Binder design review: an Actinomycetes TOMM precursor leader peptide-binding protein

This site on the TOMM precursor leader peptide-binding protein from Actinomycetes poses a problem of mixed chemistry. A helix and the neighboring strands expose nonpolar side chains among polar residues, charged groups and open backbone. A binder has to cover the greasy surface without stranding polar groups away from water.

Target sequence: MASAFRLSTAALLATGEFGRQVNETLERSLPQPRTACDERMEAAFAGRPDVVVASLWRADHLLCERADQLAHTYGVPWLPVVLDHSLLRIGPFVAPGEGPCFRCFDQRLIQHDHQWDSSHVLRAAYERDRTLGPEGFLPQHARVAAGAAVRLLNRAAAGMATAGQVLTIQLSALALSFDHVVPVHGCDRCRAAPVAADLTSLLRLGGAEAVHA

Starting 73-residue minibinder: SNEELLERRTRALREFMDLLPAPDPESRRISEEKLERDAADAKRAMETATPAEQFRIIHDFLFDFMRWYFFNP

This is the structural model for those sequences.
Amino acid sequence: MASAFRLSTAALLATGEFGRQVNETLERSLPQPRTACDERMEAAFAGRPDVVVASLWRADHLLCERADQLAHTYGVPWLPVVLDHSLLRIGPFVAPGEGPCFRCFDQRLIQHDHQWDSSHVLRAAYERDRTLGPEGFLPQHARVAAGAAVRLLNRAAAGMATAGQVLTIQLSALALSFDHVVPVHGCDRCRAAPVAADLTSLLRLGGAEAVHA
Amino acid sequence: SNEELLERRTRALREFMDLLPAPDPESRRISEEKLERDAADAKRAMETATPAEQFRIIHDFLFDFMRWYFFNP
């Protein structure tokens, strides 16, 4: 069913200086931003804002997995904004019940990672050492990440198909891509929303379009 | 060459504007005109720049335009 995503209230979570700078720009750009005071993730979701934005200075699989669980528990859309070494990743935009979850994204990411043996080791190292991560970023990288996040959220609010969309900006190659997550067949978290294809026949009540593999 | 890179990134930004569109045709037209001006300015700046400086000019062009586009039209 086409859901009427509204962009009025937003809870903002941040890790590291990158996350702080992204959220500074988001605070000026979103209508009713709320910074989480104690970085307690569940409180941000339990408040049932229209969206939770999590701006992360490094890849953080455990944080994102928990955010995705909470998003589904409270029915709250969420958006990661992540500095992943020389890559800015804005997305996937996760709308519980309407498209792929973060778990699907992560599985697709692993599926396409030609160097997973190394990536898996780095992921484990990040779990053990919270200070380990990219050495830095330029302030304009944080501003662009925030702008891209706002534009992606505005796309959703305008009724355009946005669930599962990921914007990637490769900083060293200056390359841009905009992709969608293909749902994983049999995903435990996504099973509660098996009707995405039927929504194309419902027509698009709010003008939303779903992109399916 | 860095001139070819600039042209390809300019084209990529136009395609990017199709994916994350401006709210109306006038805003799109304004954005196209600004993109053309900024690309031309970058090309002129590159005329007196080393290859490393040219890459930085292209980087700044790309990120400055994206920032403007996301926050203005």

All structures and outcomes here are computed rather than measured, so the effects on binding are predictions that no experiment has tested. Every swap is in the binder, and each mutant is made from, and compared with, the best design so far.

Mutant 1. R67->E makes the design far more likely to bind, by the model. In the binder's third helix, R67 lies against target R143, placing two positive charges together. Glutamate keeps that contact, forms a salt bridge with R143 and hydrogen bonds to target Q140. Turning repulsion into attraction probably explains the gain, along with new packing by binder R9, L13 and I58 on the target's L174 to L176 strand. E67 is carried forward.

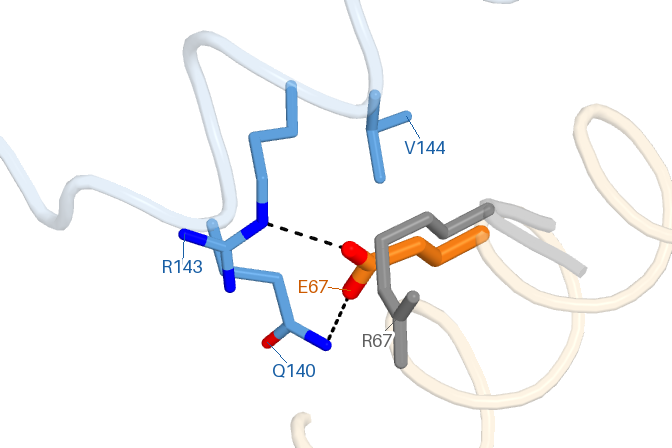
R67->E beside target Q140, R143 and V144, with the old side chain gray, the new one orange and target residues blue. These views use one predicted model apiece and draw its polar contacts as dashes; the description keeps to bonds found in a majority of the models.

Mutant 2. With F63->Y, predicted binding becomes far less likely. The phenylalanine sits in the third helix among target Q140, H141, V144, I169 and L171. Tyrosine adds a hydrogen bond to the L171 backbone but no longer packs against Q140 or I169, and binder R9 and L13 lose strand contacts. Accommodating the hydroxyl seems to disturb a close fit. F63 stays.

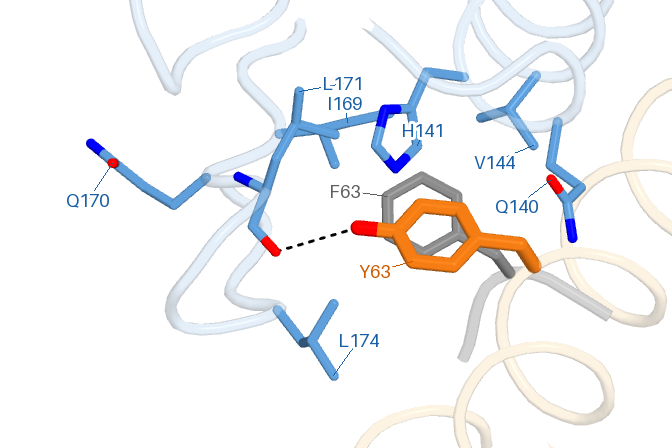
F63->Y among target H141, V144, I169 and L171.

Mutant 3. The model rates L20->V/E67->K far less likely to bind. Beforehand, loop residue L20 touches target R151 and L152, while E67 pairs with target R143. The mutant cannot be placed reliably, so its contacts are unknown. Restoring a positive charge beside R143 is a plausible cause, but the shorter side chain at 20 may also contribute. Neither swap is kept.

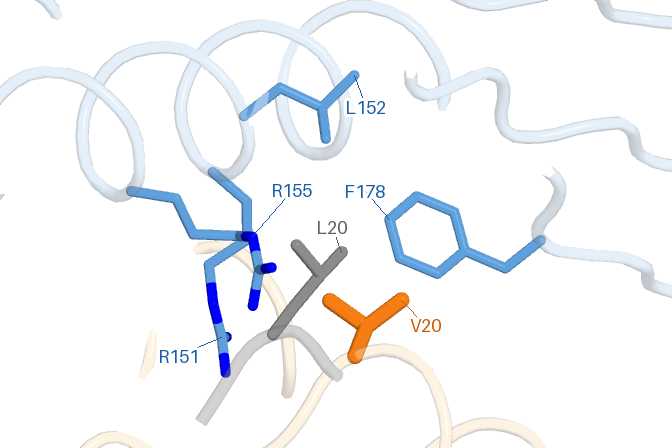
L20->V near target R151, L152, R155 and F178.

Mutant 4. H59->W leaves the design far less likely to bind in the model. This third-helix histidine hydrogen bonds to target H141 and rests on L174. Tryptophan touches both, reaches target L138 and bonds to the L171 backbone instead. Meanwhile binder F63 loses target V144, and binder L13 loses target L176, suggesting that the large ring makes its contacts at the expense of others. H59 is retained.

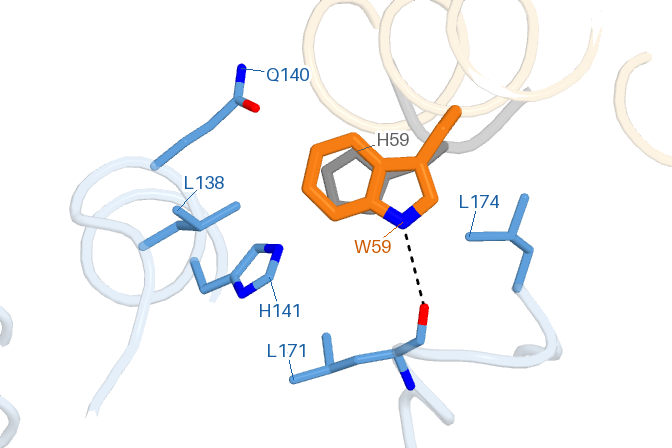
H59->W beside target L138, H141, L171 and L174.

Mutant 5. A12->W is less likely to bind, by the model. Alanine in the first helix only grazes target L176, whereas tryptophan covers L174 and L176 and hydrogen bonds to the L174 backbone. The binder shifts, and its R9 loses its bonds to the backbone of target A173 and L174. The original pose probably lacks room for such a large ring, and A12 stays.

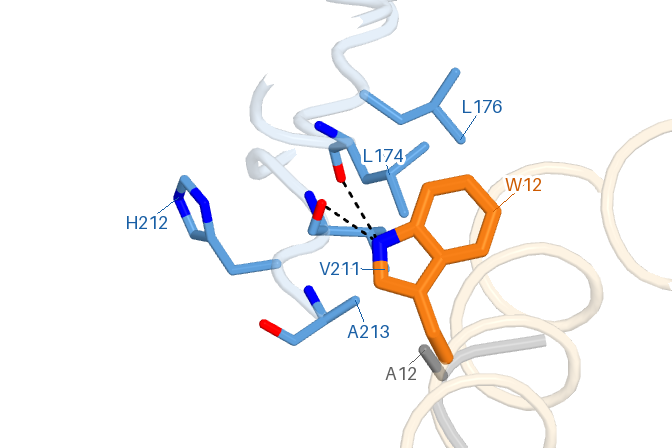
A12->W near target L174 and L176, with the old binder laid onto the new pose.

Mutant 6. R9->V/L19->F raises the modeled likelihood of binding. Both positions are in the first helix. Valine gives up arginine's bonds to the target A173 and L174 backbone and hardly reaches L174. F19 keeps leucine's contact with target F178 and its backbone bond to R155, and adds L152, Q165 and L167. Fuller coverage of this largely nonpolar patch may outweigh the lost bonds, although neither swap is tested alone. Both are carried forward.

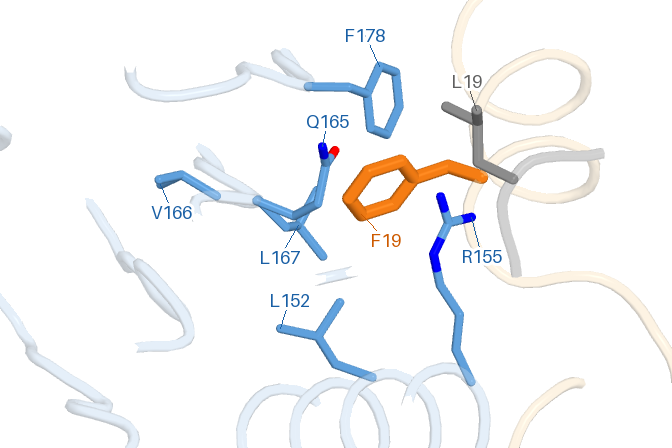
L19->F among target L152, R155, Q165, L167 and F178.

Mutant 7. H59->S/M66->L leaves the predicted chance of binding about the same. Serine still touches target L174 but loses the hydrogen bond to H141. Further along the third helix, leucine keeps methionine's contact with target V144 and drops I169. These losses appear to be cheap, or are offset by changes such as binder L13 regaining target L176. The pair is not adopted.

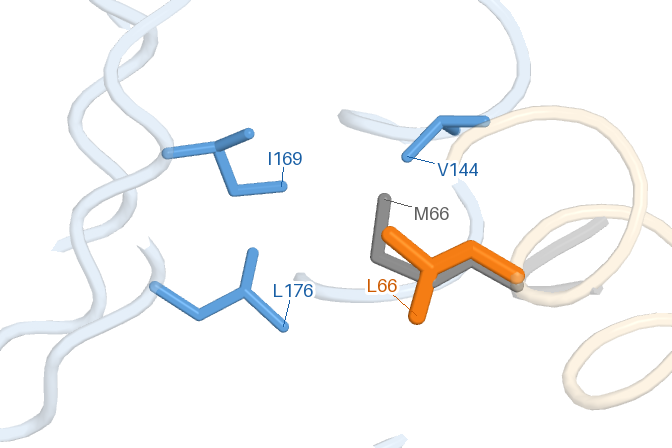
M66->L near target V144, I169 and L176.

Mutant 8. After F70->L, the design is more likely to bind, by the model. Near the end of the third helix, both side chains lie on target V144, G147, A148 and R151, so the local contacts do not explain the difference. The smaller leucine may let other residues settle: binder F16 gains target L167, P21 gains M160 and M66 gains L176, though binder L62 loses L176. L70 joins the best design so far.

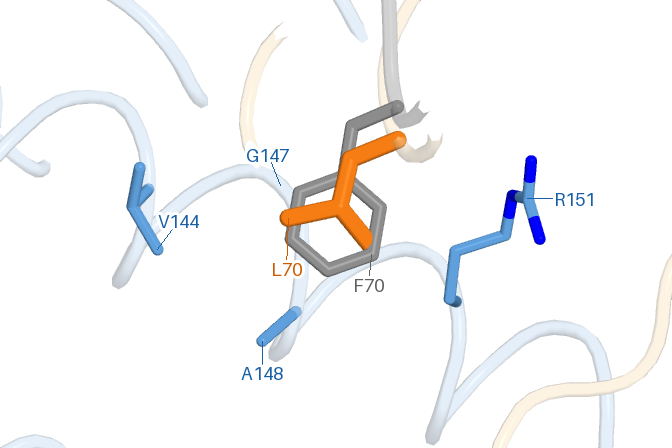
F70->L against target V144, G147, A148 and R151.

Mutant 9. The model finds H59->Q about as likely to bind as the best design so far. Glutamine keeps the contact with target L174 and lacks histidine's hydrogen bond to H141. Together with the serine and tryptophan mutants, this suggests that modest size matters more here than that bond. H59 remains.

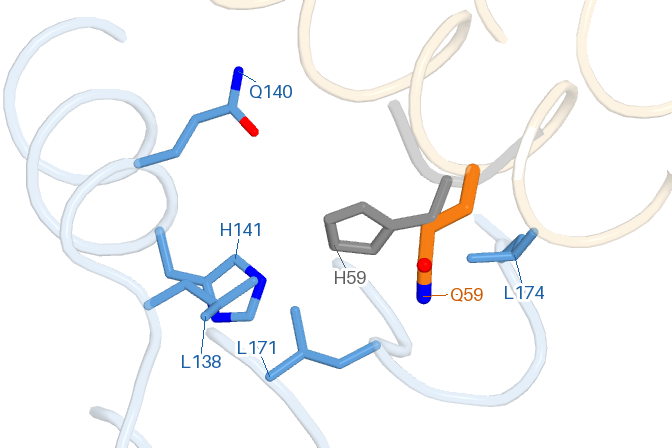
H59->Q near target Q140, H141 and L174.

Mutant 10. L62->Y/E67->D makes binding neither more nor less likely in the model. L62 in the third helix touches target L174; tyrosine also reaches I169 and L176 and bonds to the backbone of Q170 and A175. Aspartate preserves the salt bridge to target R143 and the hydrogen bond to Q140, so either acid seems able to serve. The added contacts may be balanced by losses at binder L5, I58 and H59. Neither swap is carried forward.

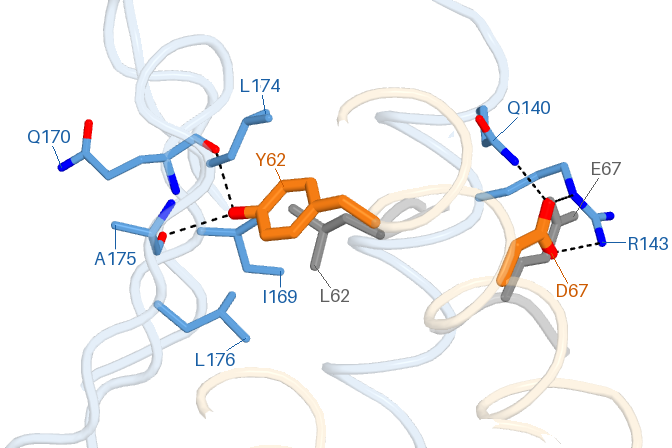
L62->Y/E67->D with target Q140, R143, I169, Q170 and L174 to L176.

Mutant 11. With N72->D, the computed likelihood of binding is essentially unchanged. The position lies in the loop after the third helix, where neither residue holds a lasting contact with the target. Extra negative charge apparently offers little without a partner. N72 stays.

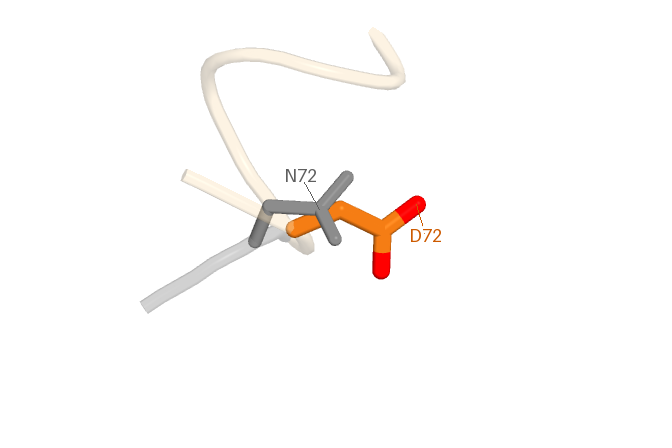
N72->D, with no target residue close enough to draw.

Mutant 12. I58->V/L70->F is about equally likely to bind, by the model. Valine in the third helix touches target L174, as isoleucine does. The restored F70 meets target G147, A148 and R151 but misses V144. Because this reversal carries no clear cost alongside V58, leucine's earlier advantage may depend on the surrounding sequence. I58 and L70 are retained.

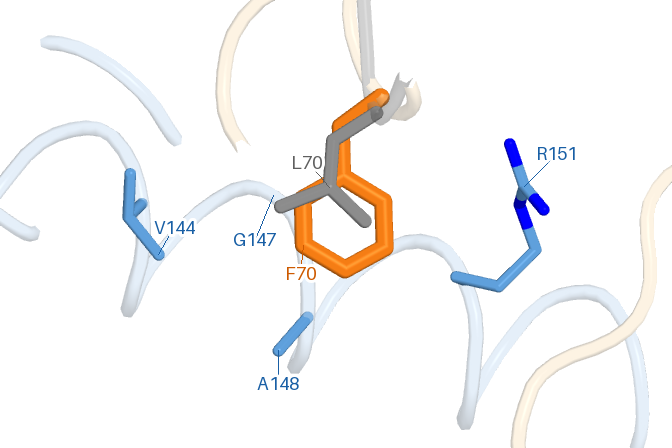
L70->F against target V144, G147, A148 and R151.

Mutant 13. F71->A has little effect on the predicted chance of binding. The ring at the end of the third helix touches target T25, R143 and G147, while alanine makes no stable contact. That packing therefore looks peripheral and dispensable. The best design so far keeps F71.

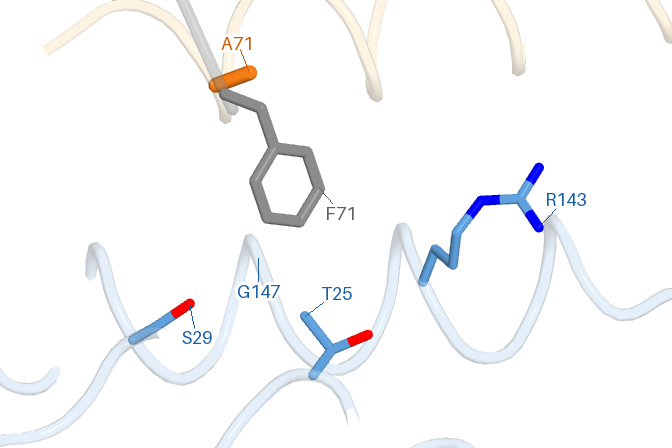
F71->A near target T25, S29, R143 and G147.

Mutant 14. For L5->K, the modeled likelihood of binding holds level. Lysine, early in the first helix, preserves leucine's contact with target L174, probably through its hydrocarbon stem, and bonds to the A173 backbone. Binder R8 loses its own bond to A173, so one donor seems simply to replace another. L5 stays.

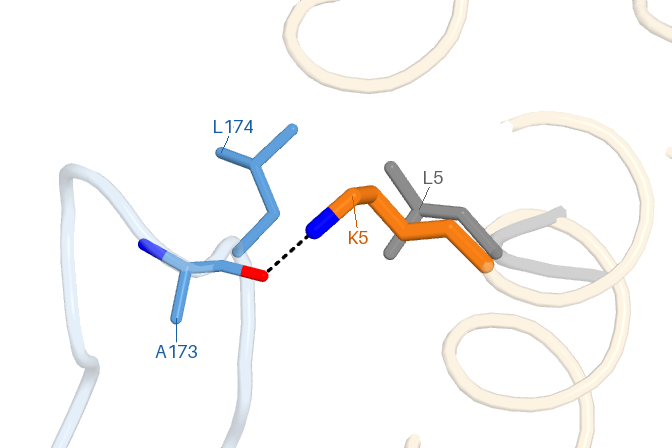
L5->K beside target A173 and L174.

Mutant 15. By the model, F71->Y is no more or less likely to bind. Tyrosine retains the ring's contacts with target T25, R143 and G147 and adds hydrogen bonds to the backbone of the latter two. At this edge, such bonds may only replace bonds to water. The swap is not kept.

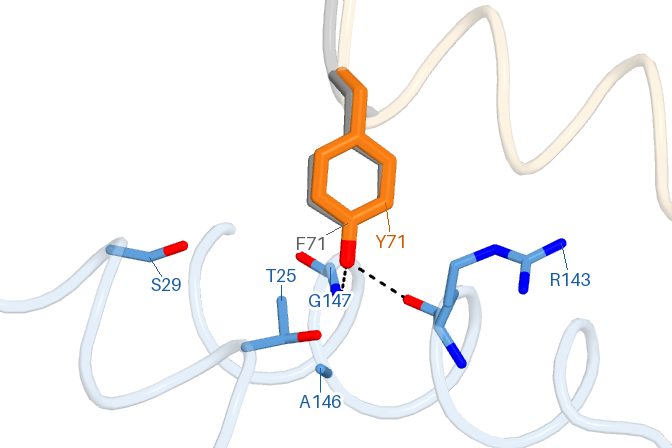
F71->Y beside target T25, R143 and G147.

The best design overall is mutant 8, which carries R9->V/L19->F/R67->E/F70->L. The model makes it far more likely to bind than the start and predicts its interface with confidence.

Final sequence: SNEELLERVTRALREFMDFLPAPDPESRRISEEKLERDAADAKRAMETATPAEQFRIIHDFLFDFMEWYLFNP

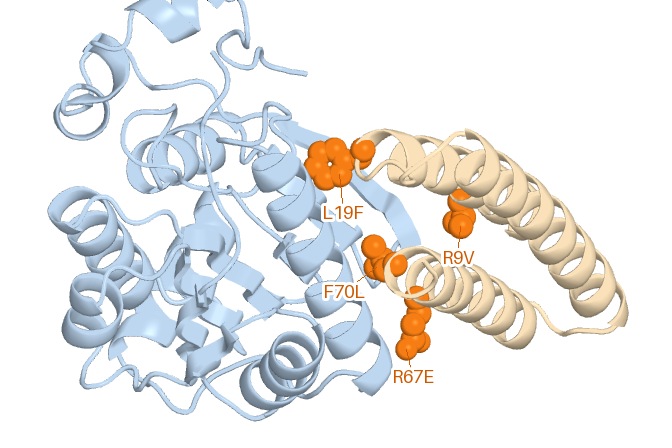
The final complex, with the target pale blue, the binder pale orange and side chains that differ from the start as orange spheres.

The predictions favor a nonpolar binder face with one well-placed acid. The clearest preference is glutamate at binder position 67, opposite target R143 and Q140, with aspartate a plausible alternative. Binder F63 and M66 cover the region around target V144 and I169, while F55, I58, H59 and L62 surround target L174. Binder F16, F19 and L20 cover the patch formed by target L152, L167 and F178, although the support for an aromatic at 19 comes from a paired swap. Leucine suits position 70 against the target helix, with an advantage that may depend on context. Positions 5, 71 and 72 tolerate the swaps tried.

The model disfavors a positive charge at 67, a hydroxyl on the ring at 63, and tryptophan at 12 or 59, where smaller side chains fare better. Extra hydrogen bonds to the target backbone bring no predicted gain in these mutants, so they are not worth pursuing at the cost of existing packing.